The starting design is a 94-residue minibinder with three helices, set against an ASCH domain-containing protein. Every structure here is modelled, and every effect on binding comes from calculation rather than experiment.

Target sequence: MLSHMMVTAKLRPELWELIATGVKRWELRYGEYVCTPDVFQFIHPDTRMILGYARIVDEVRLVDWTPGLLAQLGTVDVELVEALFKDRRMPVHAYHVIPVEVGELLDGFARRVGDDMALNRELLRGDGKVV

Starting design: EMYNNNRSLFLMYVIYKAEQLIEDAKKFGDEELAKEVEKVKKEFKETADKYHKVLWETDFDDDNPEVEKLLDKLEELLDKYLALDFEYKEKVKQ

Structure prediction before any mutation:
């Protein structure tokens, strides 16, 4: 268990609905990251209730992007893009997301880690750094 | 903002494994072991829920003293689960 497997991120519920129905295929995130996570856990920005989970199956790092490009790629209104992605110098990562049920996620996790509880135990006390 | 949350995935995995052990113990015919695992699973889930609530309310403040207290409890409960899992595995060898 030596990679980033899941990250929690806030997402507007209407955008989660677009992911859940397959209409929105790319989720946009601001900034540089050490490694690509396997899964998003999306939570409501206000209530923090879990909206759902999505597997990340591809990643594109965008530089010199425009609000129009992001709106089209991410299936979001350009006005929302302009409100959220204000610093044109920051790269944007586009993640190809496929919604996944929690049971499927746990089956995949079990296959990846096997029965090595000693390694799994380290995750309980591991560094929980915020990105 | 994205927050690393591999710990949450691990906590869900422990609950998932505990559910499997409960079913296995029942199929083996050891209802007493199944009840003991159920008790540990319930406490683990309740403690994990409190952990997540604190984390979400403090915007992932991992330095919060309440988080450390909850992690101590989760580790204690994990040890109890592992002991019950070992007990089951020893019983099925017989």
């Amino acid at each position: 268990m030596l990679s980033h497997m899941m990250v929690t991120a806030k997402l507007r519920p209407e955008l989660w609905e677009l992911i859940a129905t397959g209409v929105k295929r790319w989720e946009l995130r601001y900034g540089e990251y050490v490694c690509t996570p396997d899964v998003f856990q999306f939570i409501h920005p206000d209530t923090r209730m879990i909206l759902g989970y999505a597997r990340i199956v591809d990643e594109v790092r965008l530089v010199d992007w425009t609000p129009g490009l992001l709106a089209q790629l991410g299936t979001v209104d350009v006005e929302l893009v302009e409100a959220l992605f204000k610093d044109r110098r920051m790269p944007v990562h586009a993640y190809h997301v496929i919604p996944v049920e929690v049971g499927e996620l746990l089956d995949g996790f079990a296959r990846r880690v096997g029965d090595d509880m000693a390694l799994n135990r380290e995750l309980l006390r591991g560094d929980g750094k915020v990105v | 903002e994205m927050y690393n949350n591999n710990r949450s995935l691990f906590l869900m995995y422990v609950i998932y494994k505990a559910e499997q052990l409960i079913e296995d113990a029942k199929k083996f015919g050891d209802e007493e072991l199944a009840k003991e695992v159920e008790k540990v699973k319930k406490e683990f889930k309740e403690t994990a829920d409190k952990y997540h609530k604190v984390l979400w309310e403090t915007d992932f403040d991992d330095d919060n003293p309440e988080v450390e207290k909850l992690l101590d409890k989760l580790e204690e409960l994990l040890d109890k689960y592992l002991a019950l899992d070992f007990e089951y595995k020893e019983k099925v060898k017989q």

The binder's opening loop runs along a target strand, with Y3 and N5 making backbone hydrogen bonds to target T8 and M6. Helix 1 lays L9, F10 and Y13 against the target's helices. W56, on helix 2, rests on target R48 and I50, while acidic residues on helix 3 pair with target R121 and R125.

## Trial 1: W56F

What does W56F, in helix 2, do to affinity for the target?

Prediction: It raises it. Phenylalanine keeps tryptophan's contacts with target R48 and I50, adds T8 and I43, and makes a backbone hydrogen bond with R48. Binder S8 also gains a hydrogen bond to target Q41. The smaller ring probably settles better into this patch, and the variant becomes the running best.

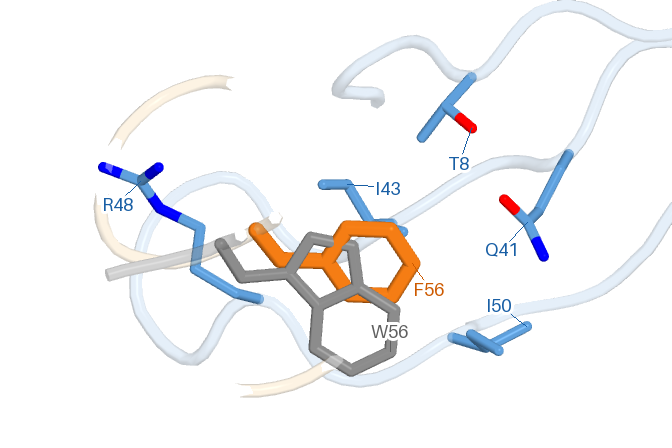
W56F (old side chain gray, new orange) with target T8, Q41, I43, R48 and I50 (blue). These views use one predicted model apiece and draw its polar contacts as dashes; the text follows the consensus of the predictions, so the two can differ.

## Trial 2: Y3G

True or false: Y3G, in the opening loop, weakens binding?

Prediction: True, it becomes far weaker. The backbone bond to target T8 survives, but binder M2 loses target F40 and binder F56 loses target I50. Glycine's flexibility may unsettle the loop.

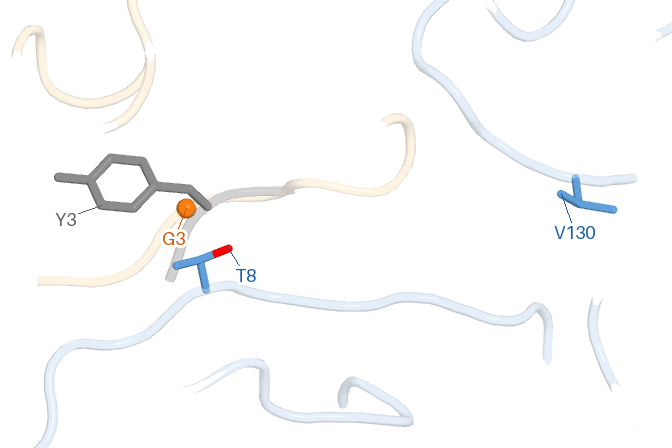
Y3G with target T8 and V130.

## Trial 3: M2F and E75D

How would you summarise the binding consequence of M2F with E75D?

Prediction: Reduced binding. In the loop, F2 adds target A9 and Y95 to methionine's contacts. On helix 3, D75 keeps the salt bridges to target R121 and R125. These contacts leave the decline unexplained.

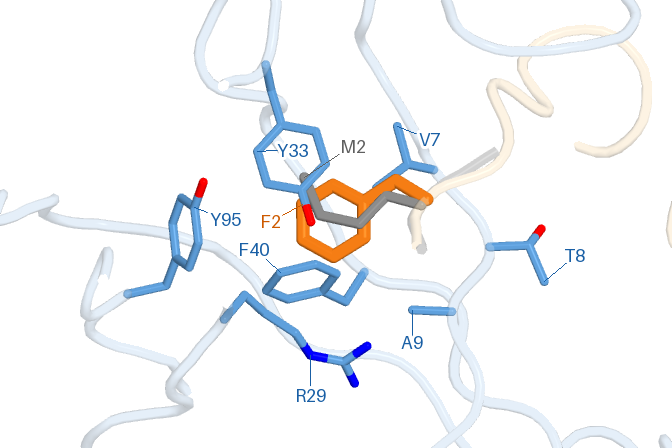
M2F with target V7, A9, R29, Y33, F40 and Y95.

## Trial 4: E57P

What happens to affinity with E57P?

Prediction: It falls. Either residue only grazes target R48, so the cost may lie within helix 2, where proline cannot donate a backbone hydrogen bond.

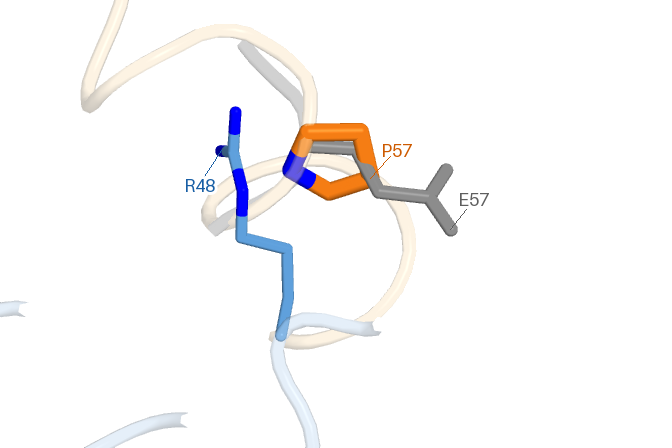
E57P with target R48.

## Trial 5: Y81L

True or false: Y81L, in helix 3, makes a weaker binder?

Prediction: False; binding barely shifts. Tyrosine only brushes target M117 and leucine makes no lasting contact, so little seems at stake. The running best keeps Y81.

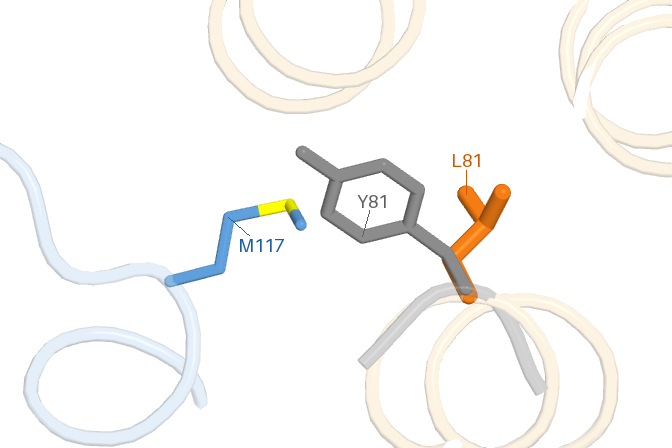
Y81L with target M117.

## Trial 6: N5F

What is the binding consequence of N5F, in the opening loop?

Prediction: Greatly reduced binding. Asparagine pairs with the backbone of target M6 and hydrogen-bonds to T8 and Q41. The variant cannot be placed reliably, perhaps because a phenyl ring offers these polar partners no hydrogen bonds.

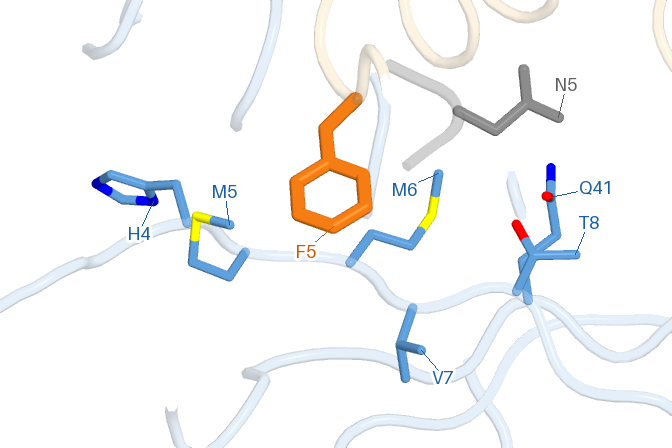
N5F with target M6, T8 and Q41.

## Trial 7: F60L and L82F

What do F60L and L82F together do to affinity?

Prediction: They lower it. Loop residue 60 nearly lets go of target T8. On helix 3, F82 keeps target M117 and adds N120, but binder E75 loses its salt bridge to target R121. Either replacement could be responsible.

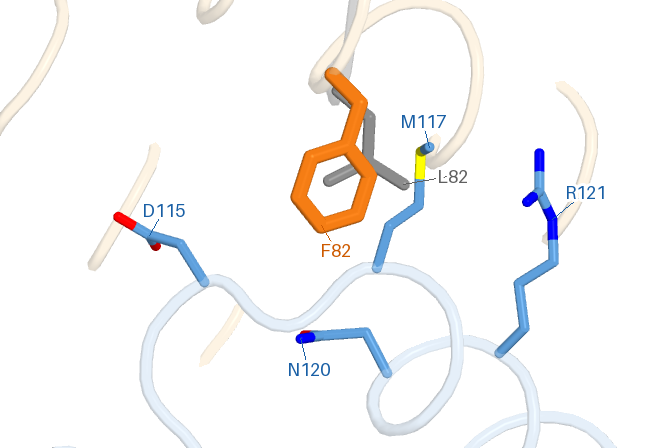
L82F with target D115, M117, N120 and R121.

## Trial 8: L9M

True or false: L9M, in helix 1, weakens binding?

Prediction: False; it hardly changes. Methionine keeps target L105 and F109 and trades M5 for M6, apparently an even hydrophobic exchange. The running best is unchanged.

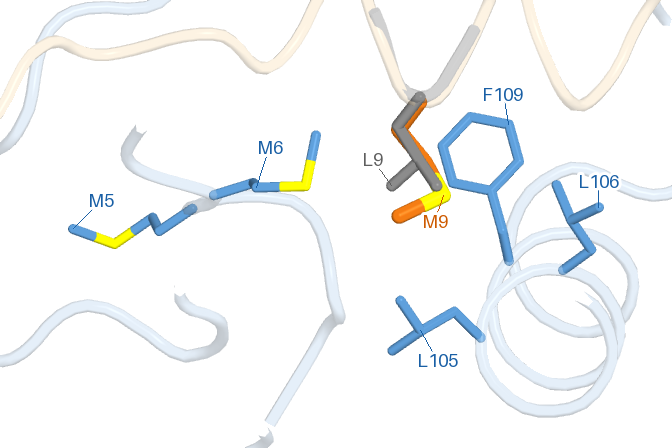
L9M with target M5, M6, L105 and F109.

## Trial 9: S8K

How would you sum up the effect of S8K, in helix 1?

Prediction: Sharply reduced binding. Serine hydrogen-bonds to target Q41, whereas the lysine variant finds no dependable placement. A charge may be poorly tolerated near hydrophobic target residues such as M6.

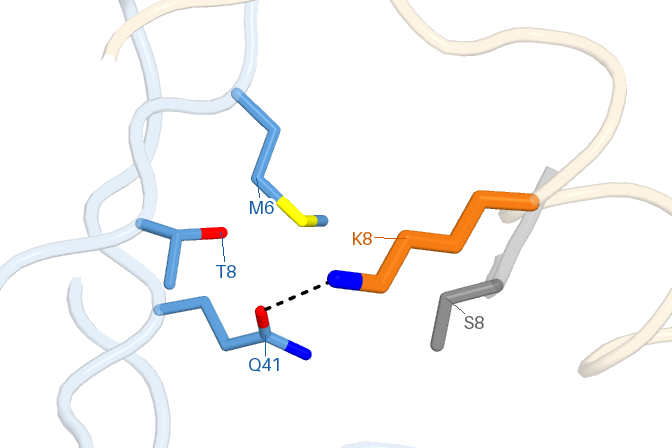
S8K with target M6, T8 and Q41.

## Trial 10: Y13F

What does Y13F, in helix 1, do to affinity?

Prediction: It leaves it about the same. The hydrogen bond to the backbone of target G114 goes, but the ring stays against F109, A110 and M117, suggesting that packing matters more than the hydroxyl. The running best keeps Y13.

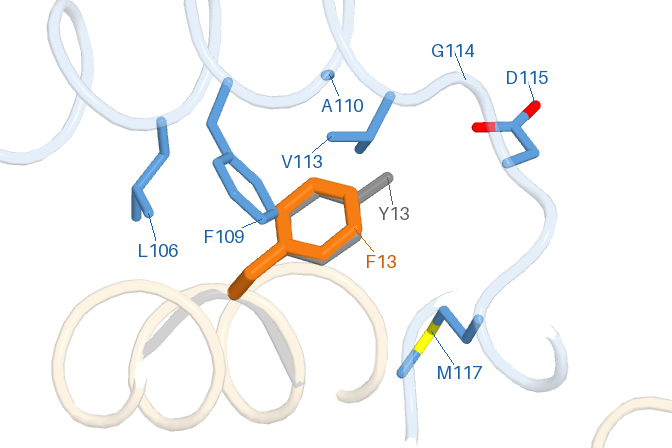
Y13F with target F109, A110, G114 and M117.

## Trial 11: E75D

True or false: E75D alone makes a weaker binder?

Prediction: False; binding barely moves. The shorter acid loses its salt bridge to target R125, keeps R121 and L124, and adds a backbone hydrogen bond with R121. It is not carried forward, but it points to M2F as the likely liability in trial 3.

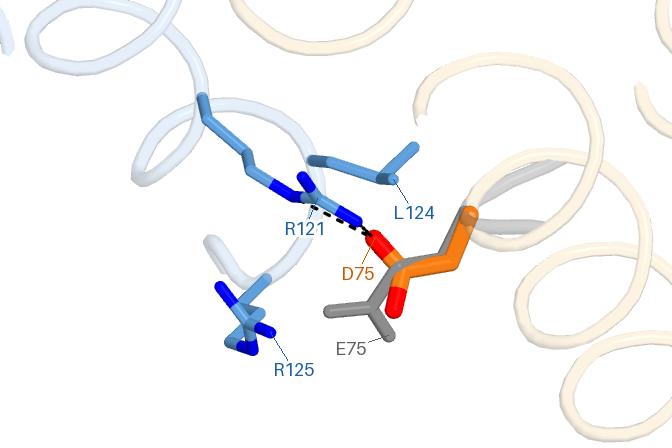
E75D with target R121, L124 and R125.

## Trial 12: N5L and Y16S

What is the binding consequence of N5L with Y16S?

Prediction: Greatly reduced binding, with no reliable placement. Leucine lacks the polar amide of binder N5, and serine lacks the reach that takes binder Y16, on helix 1, to target L106 and D107. Trial 6 casts suspicion on position 5, though Y16S may contribute.

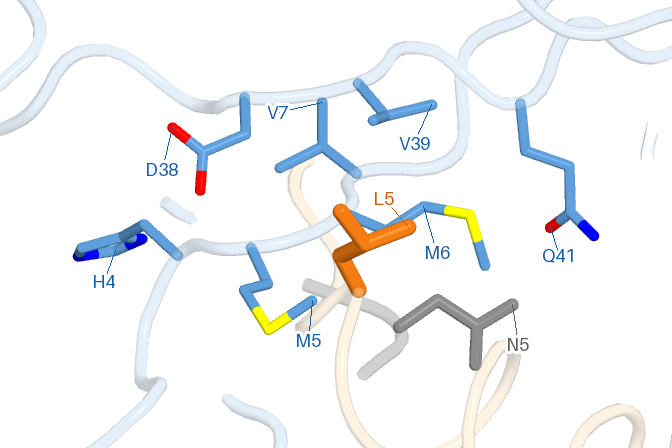
N5L, laid onto the earlier design's pose, with target M5, M6, V7 and Q41.

## Trial 13: N6F

What happens to affinity with N6F, at the start of helix 1?

Prediction: It drops. Asparagine hydrogen-bonds to the backbone of target L2, S3, M5 and M6, while phenylalanine instead leans on L2, H4, F109 and L123. The packing apparently cannot repay the lost bonds.

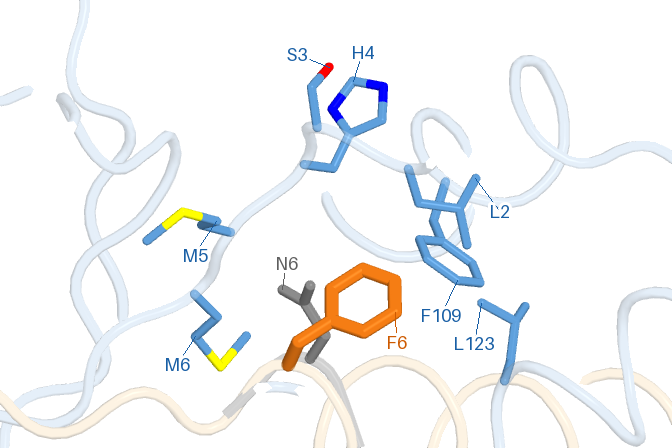
N6F with target L2, S3, H4, M5, M6, F109 and L123.

## Trial 14: D59Y

True or false: D59Y, in the loop after helix 2, weakens binding?

Prediction: True, it becomes weaker. Aspartate forms salt bridges with target K10 and R48, which neutral tyrosine merely skims, and binder F56 loses target I50. This basic patch seems to favor a negative charge.

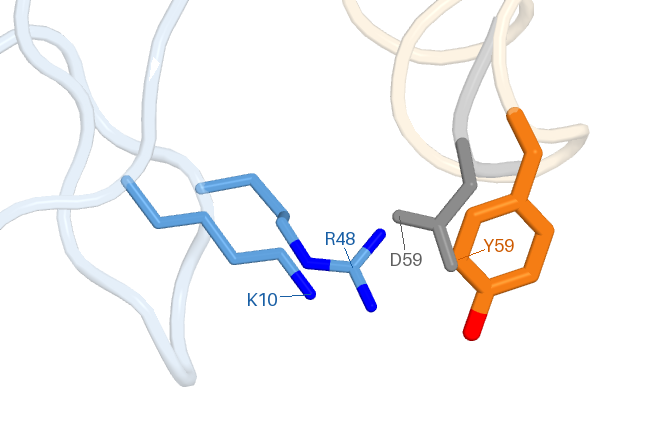
D59Y with target K10 and R48.

## Trial 15: S8F

How would you summarise the effect of S8F?

Prediction: Enhanced binding. Phenylalanine exchanges the hydrogen bond to target Q41 for packing against M6, I50 and Y53, although binder M12 loses target Y53 and binder Y16 loses target D107. Recall the lysine: this site appears to accept bulk that is hydrophobic. S8F joins W56F in the running best.

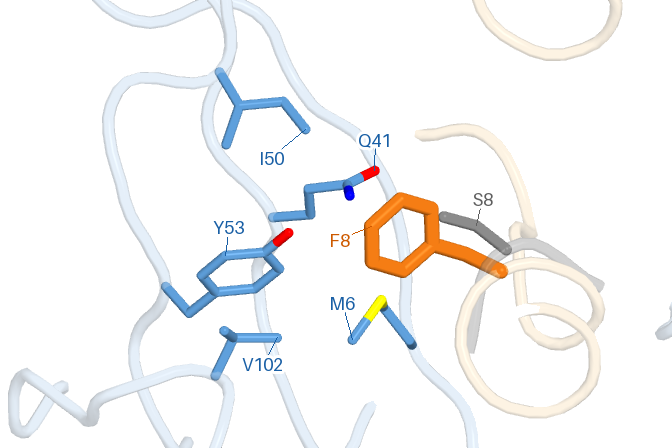
S8F with target M6, Q41, I50 and Y53.

## Trial 16: L9M and L82I

What do L9M and L82I together do to affinity?

Prediction: They raise it. Binder M9 adds target L105 and L106 to M6 and F109, while binder I82 adds target A118 and R121 to M117. Binder L78 and Y81 also gain packing, on target L124 and M117 respectively. L9M alone makes little difference in trial 8, but that design lacks F8, so the credit cannot be assigned. Both enter the running best.

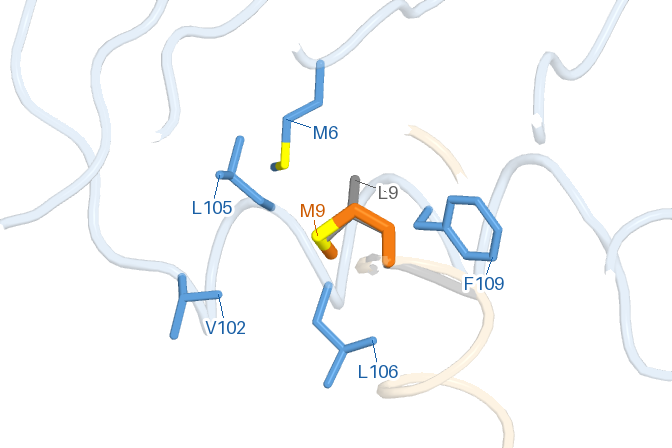
L9M with target M6, L105, L106 and F109.

## Trial 17: N5R and Y13F

True or false: N5R with Y13F makes a weaker binder?

Prediction: True, far weaker. Binder R5 loses asparagine's bonds to target M6, T8 and Q41, and binder Y3 loses its backbone pairing. Binder F13 gives up target L106, V113 and G114. Since Y13F alone is tolerated in an earlier design, N5R is the likelier cause.

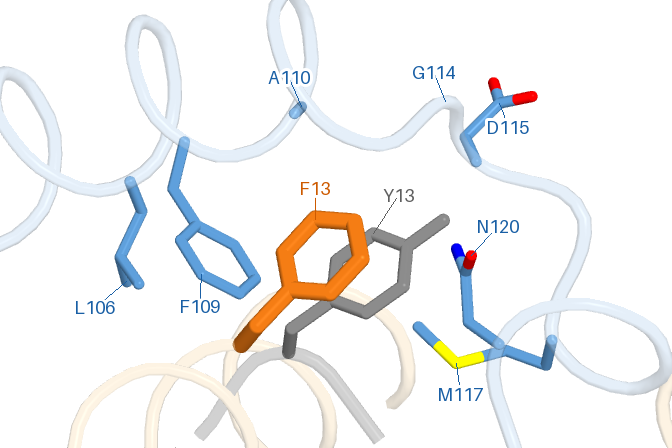
Y13F with target L106, F109, A110, G114 and M117.

## Trial 18: H52E

What is the binding consequence of H52E, in helix 2?

Prediction: Greatly reduced binding. Histidine has no persistent target contact, but glutamate edges up to target Q41 and I50, and binder F8 loses its contact with I50. A charge may disturb this hydrophobic cluster, though such small changes hardly explain so large a fall.

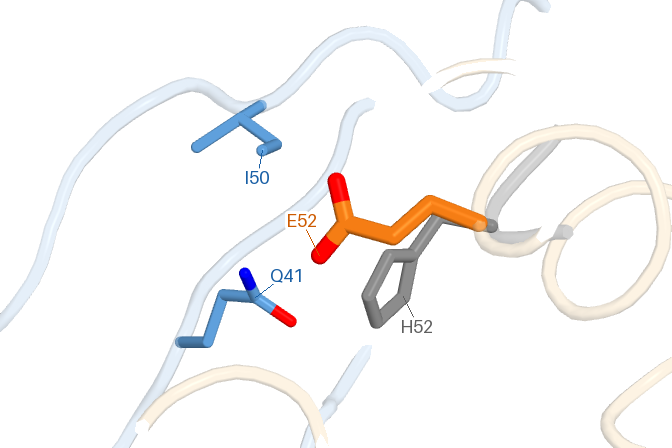
H52E with target Q41 and I50.

## Trial 19: Y3E

What does Y3E do to affinity?

Prediction: It lowers it. The backbone bond to target T8 persists, so the contacts offer no explanation. Tyrosine may support an extended backbone better than either glutamate or glycine.

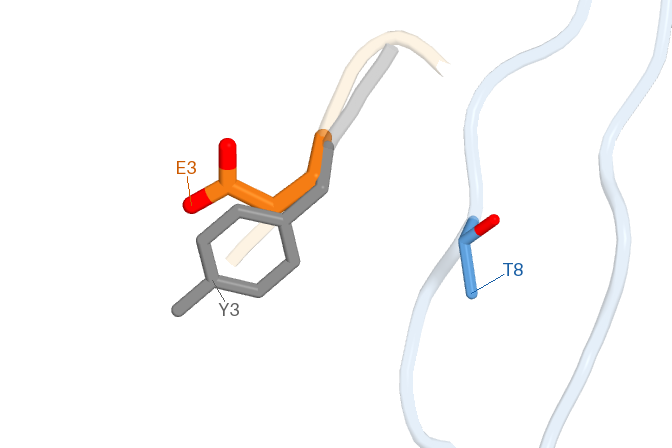
Y3E with target T8.

## What the target wants

The best design overall carries S8F, L9M, W56F and L82I. Its interface is modelled with confidence, and it is predicted to bind far better than the starting design.

Final design: EMYNNNRFMFLMYVIYKAEQLIEDAKKFGDEELAKEVEKVKKEFKETADKYHKVLFETDFDDDNPEVEKLLDKLEELLDKYIALDFEYKEKVKQ

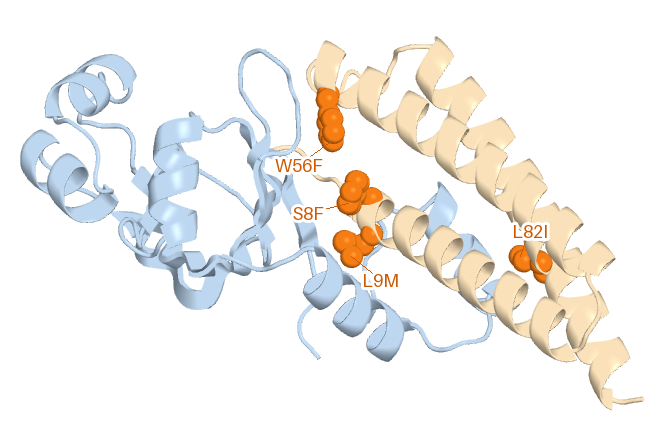
The final complex, target pale blue and binder pale orange, with side chains that differ from the start as orange spheres.

Along the target strand around M6 and T8, the predictions favor keeping binder M2 and Y3 and the hydrogen-bonding asparagines at 5 and 6. Around target I50, they favor phenylalanine at binder positions 8 and 56. Against the target's helices, they favor hydrophobic packing from binder M9, F10, I82 and an aromatic ring at 13, with the gain from M9 and I82 seen only as a pair.

Acids suit the target's basic patches: binder D59 meets target K10 and R48, while binder E68, D72, E75 and D79 face target R121 and R125. Either acid serves at 75.

The predictions argue against replacing binder N5, or introducing glycine or glutamate at 3, lysine at 8, glutamate at 52 or proline at 57. They also discourage aromatic rings at 6 and 59, where polar contacts appear to be worth more.